Residue replacements in an antibody Fv directed at a Pseudomonadota carrier domain

A phenylalanine set directly after two serines is the most distinctive residue of the site studied here, on a carrier domain-containing protein from Pseudomonadota. Carrier domains typically hold their cargo on a phosphopantetheine arm attached to a conserved serine. All structures and binding effects described here were computed, not observed in experiment. Residues are numbered sequentially along each chain as shown.

Target, carrier domain: MNETIRDLLAKFGALPVTMDQIADDADLYAAGLSSFASVQLMLGIEDAFDIEFPDNLLNRKSFASIVAIEKTVGMILDSRKVA

Starting antibody, heavy chain (HC) and light chain (LC): VH: QVQLVESGGGVVQPGRSLRLSCAASGFTLSNHFMHWIRQSPGKGLEWVAIIWSILDFKYYADSVKGRFTISRDNSKNTLYLQMNSLRAEDTAVYYCAKSNRGRFYLLFVLHVWGQGTTVTVSS VL: DIQMTQSPSTLSTSVGDRVTITCRASQSIYTRLAWYQQKPGKAPKLLIYKASIRGSGVPSRFSGSGSGTEFTLTISSLQPDDFATYYCQQSRSPPTFGQGTKLEIK

Predicted complex (target, then binder):
Amino acid sequence: MNETIRDLLAKFGALPVTMDQIADDADLYAAGLSSFASVQLMLGIEDAFDIEFPDNLLNRKSFASIVAIEKTVGMILDSRKVA
Amino acid sequence: QVQLVESGGGVVQPGRSLRLSCAASGFTLSNHFMHWIRQSPGKGLEWVAIIWSILDFKYYADSVKGRFTISRDNSKNTLYLQMNSLRAEDTAVYYCAKSNRGRFYLLFVLHVWGQGTTVTVSS
Amino acid sequence: DIQMTQSPSTLSTSVGDRVTITCRASQSIYTRLAWYQQKPGKAPKLLIYKASIRGSGVPSRFSGSGSGTEFTLTISSLQPDDFATYYCQQSRSPPTFGQGTKLEIK
């Protein structure tokens, strides 16, 4: 999961630094993630994991760091498991 | 039933300002990507701007950046386009449009259009 | 900026004919293409999105295909209500539209 999110962030994030310079808990907006790049990243995440973000997870907090994105995607994937 | 109704068009002189409104019914406007598109005989269909409440996302066509502002009033379920420093080339029929909710690839698909409001910029 | 080029500009056809309209993108847009129908004095209406998916209430005689840079809209058996102008629009980035194809009765 982490490597996939980092690949998507490298592809769509338009950040001024390499992925090695971004800690998992670093604030992506402070690192230079624009609102347009955020939307492109969300597109990439939905495609890569074959998910749809529910309304209650569509907020700034859910996408603020790699850890936050991992948590958000993990929650969505876990909610699809058959009991 | 989903409806979009534009208003506020008119004839104005170059350099003046005009504010367009788009009243939405049958859905909550703030939950969707909303757009302005314009159509003129010379340039055809031209996308103008997009807004989405989450992440304060707004984006503009280069031809209008710095002059136009897209906004909304959630209490009135209404989309706006503030048009400043109007030019003759801004003359067009202006449409608002809604993208359906779902996967993010839908954000630039214009599912529902209003009937348009005409803006004429001439001396 | 992704330029969209439609052909033909005008097409004269008869009811019952099979019609094909072509749209070309200046760079790959994958399958991120929409088609719209517009009648005089009215707003455009969505026909097809994601190159091949019909919008709600769109008759099955309308179909779309293509990927990358080349796309087609096909009307399998033209009806009187289908005489209109058709626009393609790329949806990969901020939208850009083709110049339109006017479908006329002949």

That phenylalanine, target Phe36, lay in a helical surface with Val39, Met42 and Leu43. Nearby Leu58 added to the greasy area, while Glu46, Asp47, Glu52 and Asp55 made its surroundings acidic. In the starting design, HC CDR-H2 and CDR-H3 covered much of the hydrophobic surface, and arginines on both chains faced the acids. Each variant below was compared with the baseline, meaning the best design up to that point.

The first variant carried leucine in place of HC Phe57, in CDR-H2. The phenylalanine had rested against target Ser35, Phe36 and Val39. The replacement was predicted to strengthen binding by a large margin, and Leu57 entered the baseline. Leucine met the same three target residues, so the contacts alone did not explain the gain.

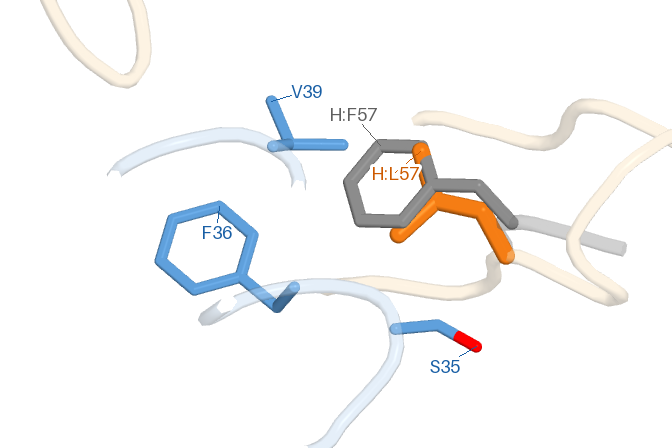
Leucine in place of HC Phe57, with the old side chain in gray, the new one in orange and target Ser35, Phe36 and Val39 in blue. These views use one predicted model apiece and draw its polar contacts as dashes; some don't hold up in repeat predictions, and the text doesn't count them.

The next variant combined tyrosine in place of HC Leu55, glutamate in place of HC Tyr59 (both CDR-H2) and leucine in place of HC Phe108 (CDR-H3). Leu55 had touched target Arg60 and made a backbone hydrogen bond to Ser35; Tyr59 had met Phe36, and Phe108 had met Leu43. Together the replacements were expected to reduce affinity, and the baseline stood. Tyr55 gained side-chain hydrogen bonds to the backbone of Leu58 and Asn59 but lost the link to Ser35. Glu59 still met Phe36, where a charged group probably suited the aromatic ring poorly. Leu108 made only marginal contact, and HC Arg103 lost its salt bridge with Glu52. The separate effects could not be resolved.

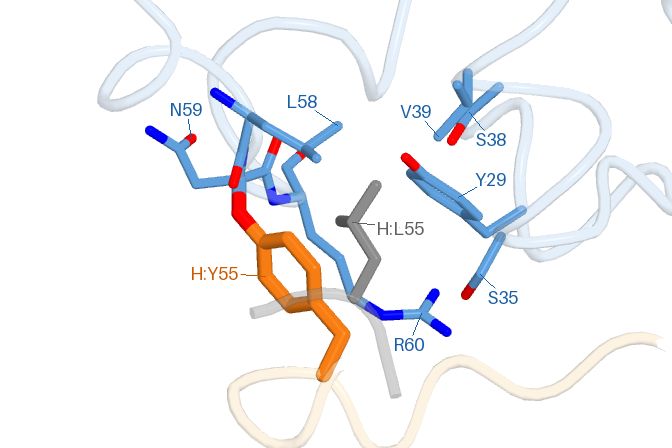
Tyrosine in place of HC Leu55, near target Tyr29, Ser35, Ser38, Val39, Leu58, Asn59 and Arg60.

In LC CDR-L1, proline was placed in place of Arg32, which had formed salt bridges with target Glu46 and Asp47 and a side-chain hydrogen bond to the backbone of Leu43. This variant was predicted to weaken binding severely and was not adopted. Pro32 held no lasting contact with the target, and neighboring contacts were lost too, including that of LC Tyr30 with Asp47. The likely reason is that proline has no positive charge to offer the two acids.

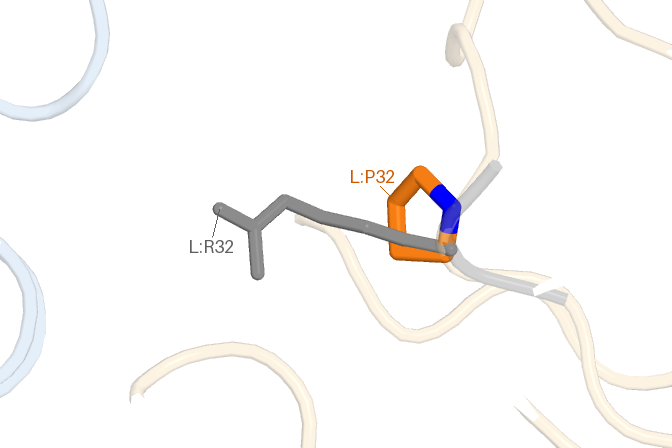
Proline in place of LC Arg32, with the old binder laid onto the new pose and no target residue close enough to be drawn.

Another variant had tyrosine in place of HC Leu57 and isoleucine in place of LC Pro94, in CDR-L3. Leu57 had covered target Ser35, Phe36 and Val39, while Pro94 had lain on Phe36. Weaker binding was predicted for the pair, so the baseline was kept. Both new residues reached the same target residues as their predecessors, but HC Leu55 lost its contacts with Ser35 and Arg60. That loss may have contributed, although neither replacement could be blamed individually.

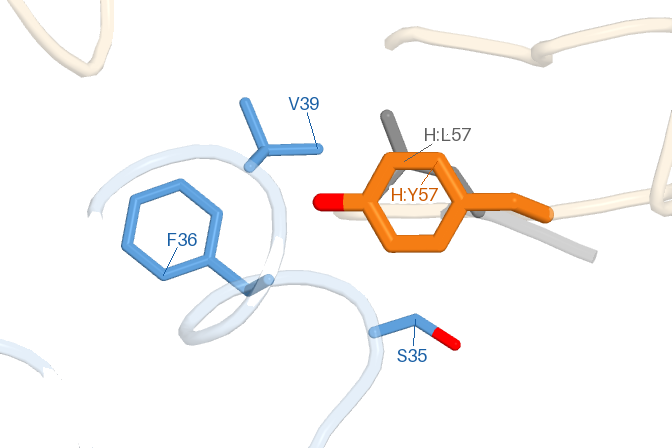
Tyrosine in place of HC Leu57, beside target Ser35, Phe36 and Val39.

LC Tyr30, in CDR-L1, had rested against target Asp47, and asparagine was tested in its place. Affinity was expected to stay essentially unchanged, and Tyr30 was retained in the baseline. Asn30 still touched Asp47 and added a hydrogen bond to it, while LC Arg92 gained one to Gln40. Asparagine's polarity may have offset the loss of the ring.

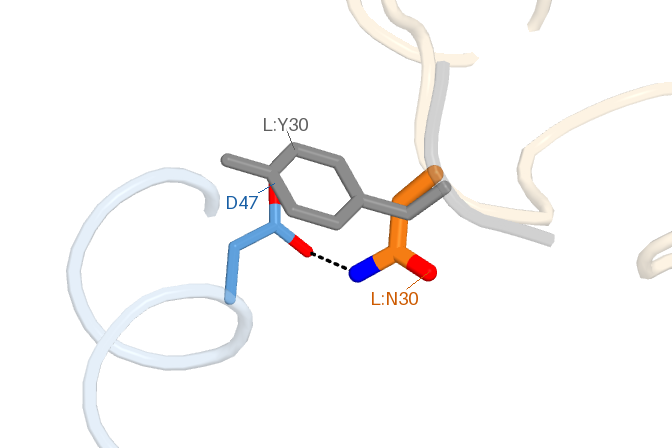
Asparagine in place of LC Tyr30, close to target Asp47.

In CDR-H3, asparagine was introduced in place of HC Tyr105, whose ring had lain against target Glu52. The variant was predicted to weaken binding greatly and was set aside. The position of Asn105 could not be modelled with confidence, so its contacts gave no firm explanation. Loss of the large aromatic side chain is a plausible cause.

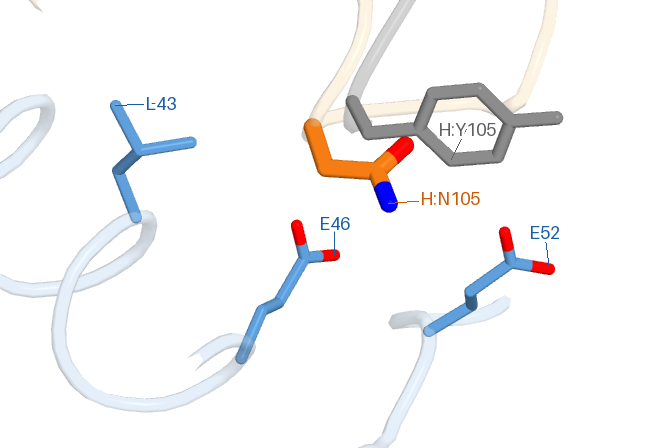
Asparagine in place of HC Tyr105, near target Leu43, Glu46 and Glu52.

A further CDR-H3 variant had glutamate in place of HC Phe104. The phenylalanine had covered target Val39, Met42, Leu43 and Leu58, and its backbone had been hydrogen-bonded to that of Phe53. A large loss of affinity was expected, leaving the baseline as it was. The antibody moved in the modelled complex; Glu104 now touched Phe12 and Leu43, and the backbone link to Phe53 disappeared. A negative charge was probably a poor substitute for a ring among hydrophobic residues.

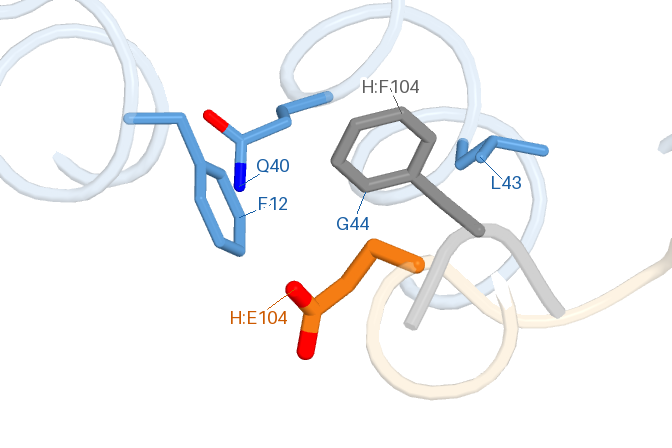
Glutamate in place of HC Phe104, with the old binder laid onto the new pose and target Phe12, Gln40, Leu43 and Gly44 drawn.

The following variant combined phenylalanine in place of HC Leu57, glycine in place of LC Tyr30 and glutamate in place of LC Arg92, in CDR-L3. Leu57 had met target Ser35, Phe36 and Val39; Tyr30 had met Asp47; and Arg92 had touched Leu43 and formed a salt bridge with Asp47. The combination was predicted to weaken binding severely and was not carried forward. Phe57 kept its predecessor's contacts, but neither new LC residue held on to the target. Glutamate shares the negative charge of Asp47, a likely handicap, though the three effects remained entangled.

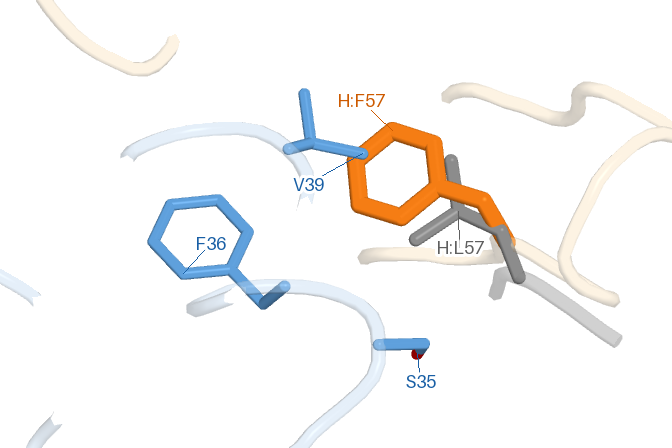
Phenylalanine in place of HC Leu57, alongside target Ser35, Phe36 and Val39.

Phenylalanine in place of HC Leu55 was then paired with tyrosine in place of HC Arg103, in CDR-H3. Leu55 had touched target Arg60 and bonded through its backbone to Ser35, and Arg103 had formed a salt bridge with Glu52. The pair was expected to enhance affinity, and both replacements joined Leu57 in the baseline. Phe55 kept the backbone bond and reached Met42, Asn59 and Arg60; Tyr103 gave up the salt bridge but lay against Glu52 and Pro54. The larger hydrophobic side chain at position 55 may have helped, but the shares of the two were not separated.

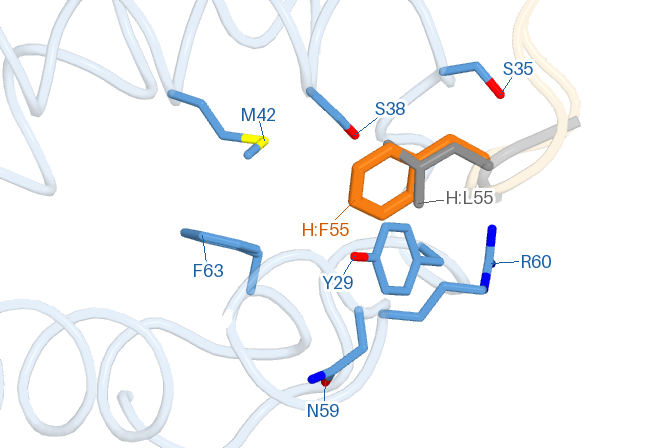
Phenylalanine in place of HC Leu55, near target Tyr29, Ser35, Ser38, Met42, Asn59, Arg60 and Phe63.

On this baseline, asparagine in place of HC Tyr105 was joined by isoleucine in place of HC Leu107, also in CDR-H3. Tyr105 had rested on target Glu52, and Leu107 on Val39 and Leu43. Binding was predicted to weaken by a wide margin, and neither change was kept. Asn105 had only fleeting contact with Leu43, Glu46 and Glu52, while Ile107 retained Val39 and lost Leu43. Reduced hydrophobic and aromatic contact fits the result, without assigning it to one position.

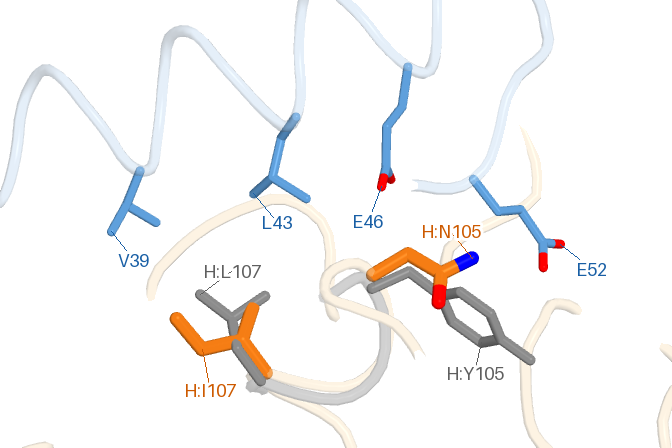
Asparagine in place of HC Tyr105 and isoleucine in place of HC Leu107, near target Val39, Leu43, Glu46 and Glu52.

Three CDR-H3 replacements came together next: lysine in place of HC Arg101, alanine in place of HC Phe104 and asparagine in place of HC Tyr105. Arg101 had formed a salt bridge with target Asp55, Phe104 had covered Val39, Met42, Leu43, Phe53 and Leu58, and Tyr105 had met Glu52. Affinity was expected to remain about level, so the baseline did not change. Lys101 preserved the salt bridge. Ala104 touched Met42, Asp55 and Leu58 and kept the backbone bond to Phe53, while Asn105 formed hydrogen bonds to Glu46 and Glu52. These polar links may have offset lost hydrophobic contact, but the combination did not show which change mattered.

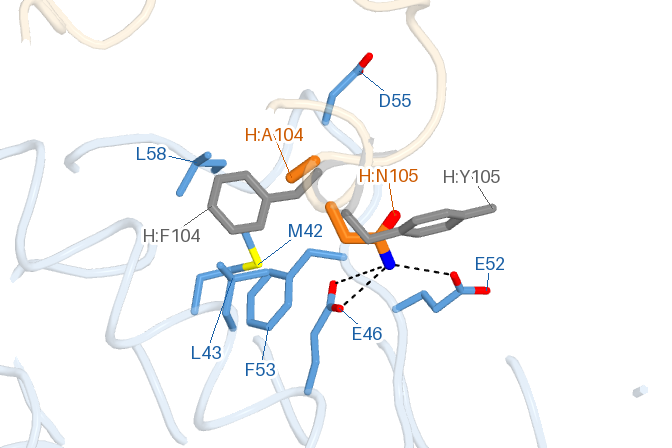
Alanine in place of HC Phe104 and asparagine in place of HC Tyr105, near target Met42, Leu43, Glu46, Glu52, Phe53, Asp55 and Leu58.

Another CDR-H3 pair placed proline in place of HC Gly102 and phenylalanine in place of HC Leu107. Gly102 had bonded through its backbone to both the backbone and the side chain of target Asp55; Leu107 had met Val39 and Leu43. The pair was predicted to weaken binding strongly and was rejected. Pro102 kept only the backbone-to-backbone bond, and Phe107 kept Val39 but not Leu43. Proline's stiffer backbone may have suited the position less well, though Phe107 could equally have contributed.

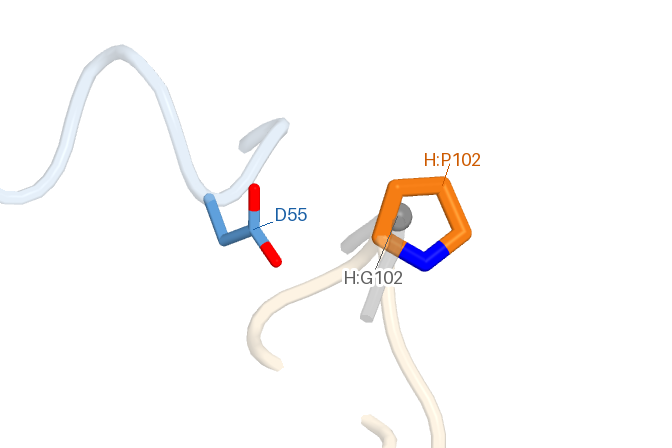
Proline in place of HC Gly102, beside target Asp55.

A variant spanning both chains had phenylalanine in place of HC Ile54, in CDR-H2, and histidine in place of LC Arg92. Ile54 had lain on target Leu58, and Arg92 had touched Leu43 and formed a salt bridge with Asp47. A severe reduction in affinity was expected, and the baseline was retained. Phe54 only grazed Leu58, and His92 made slight contact with Gln40, Leu43 and Asp47. Loss of arginine's firm positive charge is one likely factor, but the pair left its weight uncertain.

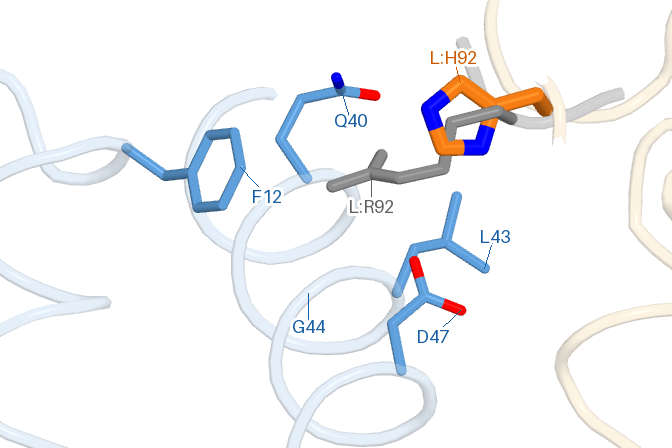
Histidine in place of LC Arg92, near target Phe12, Gln40, Leu43, Gly44 and Asp47.

Asparagine in place of HC Tyr105 was also examined alone on this baseline, where the tyrosine had met target Glu52. It was predicted to weaken binding greatly, and Tyr105 stayed. Asn105 formed a hydrogen bond to Glu52, while HC Phe104 lost contact with Phe53. The new polar link apparently did not make up for the missing aromatic ring.

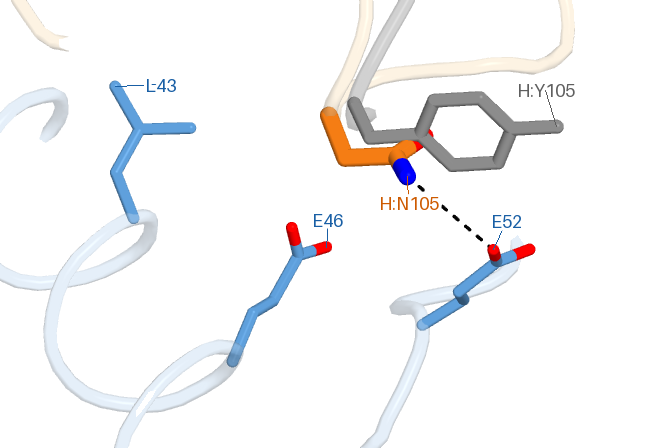
Asparagine in place of HC Tyr105, with target Leu43, Glu46 and Glu52 drawn.

The next combination comprised glutamine in place of HC Asp56 (CDR-H2), valine in place of HC Phe104 and isoleucine in place of HC Phe108. Asp56 had made slight contact with target Ser35; Phe104 had covered Val39, Met42, Leu43, Phe53 and Leu58; and Phe108 had lightly touched Val39, Gln40 and Leu43. The set was expected to reduce affinity sharply and was discarded. Gln56 changed little. Val104 lost Val39 but kept the other contacts and the backbone bond to Phe53, and Ile108 retained only a light touch on Leu43. Smaller side chains in CDR-H3 probably filled the hydrophobic area less fully, but no one replacement could be singled out.

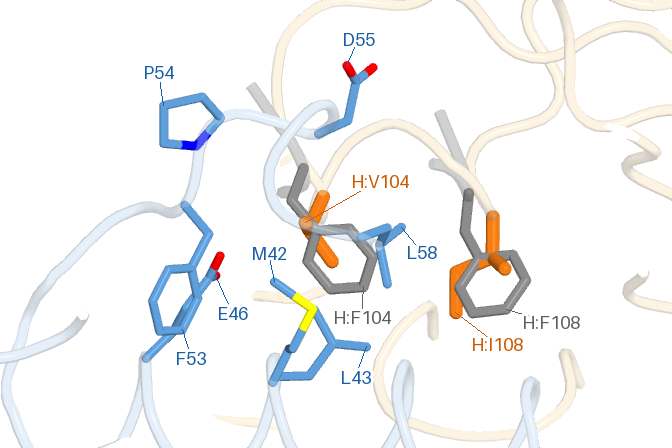
Valine in place of HC Phe104 and isoleucine in place of HC Phe108, near target Met42, Leu43, Glu46, Phe53, Pro54, Asp55 and Leu58.

In CDR-H2, glycine in place of HC Phe55 was combined with valine in place of HC Leu57. Phe55 had touched target Met42, Asn59 and Arg60 and bonded through its backbone to Ser35; Leu57 had met Ser35, Phe36 and Val39. Binding was predicted to weaken, and both original residues remained. Gly55 kept none of those contacts, and Val57 met only Ser35. The smaller side chains likely left hydrophobic surface uncovered.

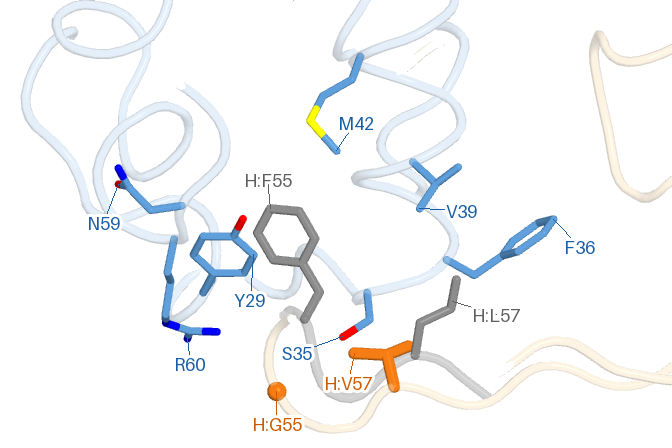
Glycine in place of HC Phe55 and valine in place of HC Leu57, near target Tyr29, Ser35, Phe36, Val39, Met42, Asn59 and Arg60.

Aspartate in place of HC Ser30 (CDR-H1), lysine in place of HC Arg101 and arginine in place of LC Ile53 (CDR-L2) formed another variant. Ser30 and Ile53 had held no lasting target contact, whereas Arg101 had formed a salt bridge with target Asp55. The set was predicted to strengthen binding, and all three replacements entered the baseline. Asp30 remained without contact, and Lys101 still touched Asp55 but without a lasting salt bridge. Arg53 formed a salt bridge with Glu52, and HC Phe55 exchanged Asn59 for Tyr29. The new pairing of opposite charges at Glu52 may have helped, although its share was not isolated.

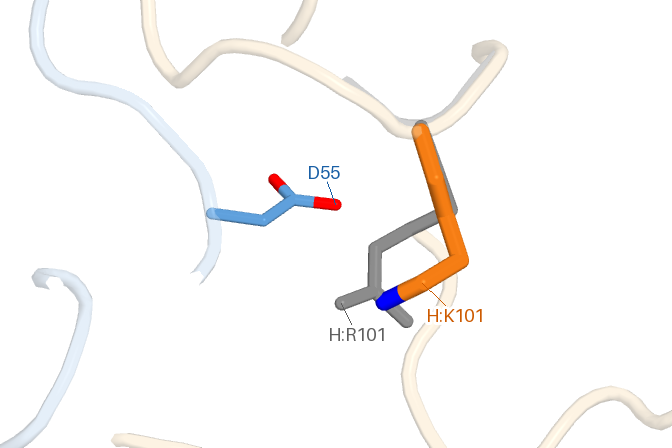
Lysine in place of HC Arg101, beside target Asp55.

This last baseline was the best design overall, and its affinity was expected to be much higher than that of the starting antibody. It combined HC Asp30, Phe55, Leu57, Lys101 and Tyr103 with LC Arg53.

Final antibody, HC and LC: VH: QVQLVESGGGVVQPGRSLRLSCAASGFTLDNHFMHWIRQSPGKGLEWVAIIWSIFDLKYYADSVKGRFTISRDNSKNTLYLQMNSLRAEDTAVYYCAKSNKGYFYLLFVLHVWGQGTTVTVSS VL: DIQMTQSPSTLSTSVGDRVTITCRASQSIYTRLAWYQQKPGKAPKLLIYKASRRGSGVPSRFSGSGSGTEFTLTISSLQPDDFATYYCQQSRSPPTFGQGTKLEIK

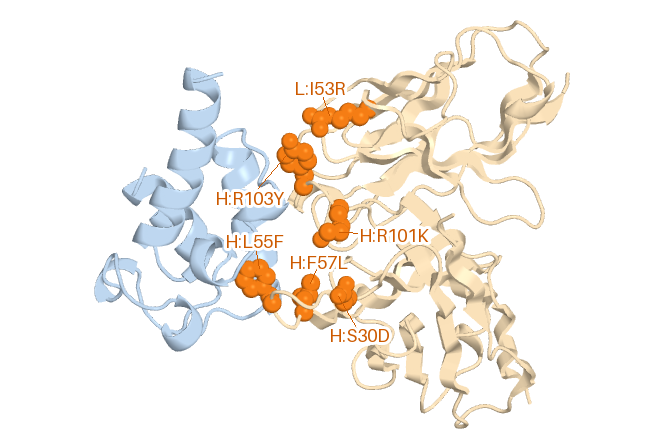
The whole final complex, with the target in pale blue, the binder in pale orange and the side chains that differ from the start as orange spheres.

The predictions favored a binder that covered the target's hydrophobic helix surface and placed positive charge against its acidic rim. In CDR-H2, HC position 57 favored leucine over phenylalanine, the clearest gain from a single replacement; tyrosine and valine there appeared only in weaker combinations. Position 55 seemed to favor phenylalanine, though always alongside other changes. HC Trp52 and Ile54 served Leu58, while HC Tyr59 and LC Pro94 served Phe36.

In CDR-H3, position 104 called for a large hydrophobic side chain: glutamate alone was strongly disfavored, and the evidence against valine was confounded. Tyr105 was best kept, since asparagine alone was strongly unfavorable on two baselines, though it was tolerated alongside Lys101 and Ala104. Gly102 bonded to Asp55 through its backbone, and position 101 accepted lysine in the combinations tested. Tyr103 was favorable when paired with Phe55.

On the LC, Arg32 was the clearest charge requirement, facing Glu46 and Asp47. Arg92 probably served Asp47 similarly, although its replacements were never tested alone. Lys50 and Arg53 both faced Glu52, while position 30 accepted tyrosine or asparagine. The predictions therefore advise against negative charge near the acidic rim or within the hydrophobic surface, against shrinking the large CDR-H2 and CDR-H3 side chains, and against assuming that a new hydrogen bond will repay the loss of an aromatic ring.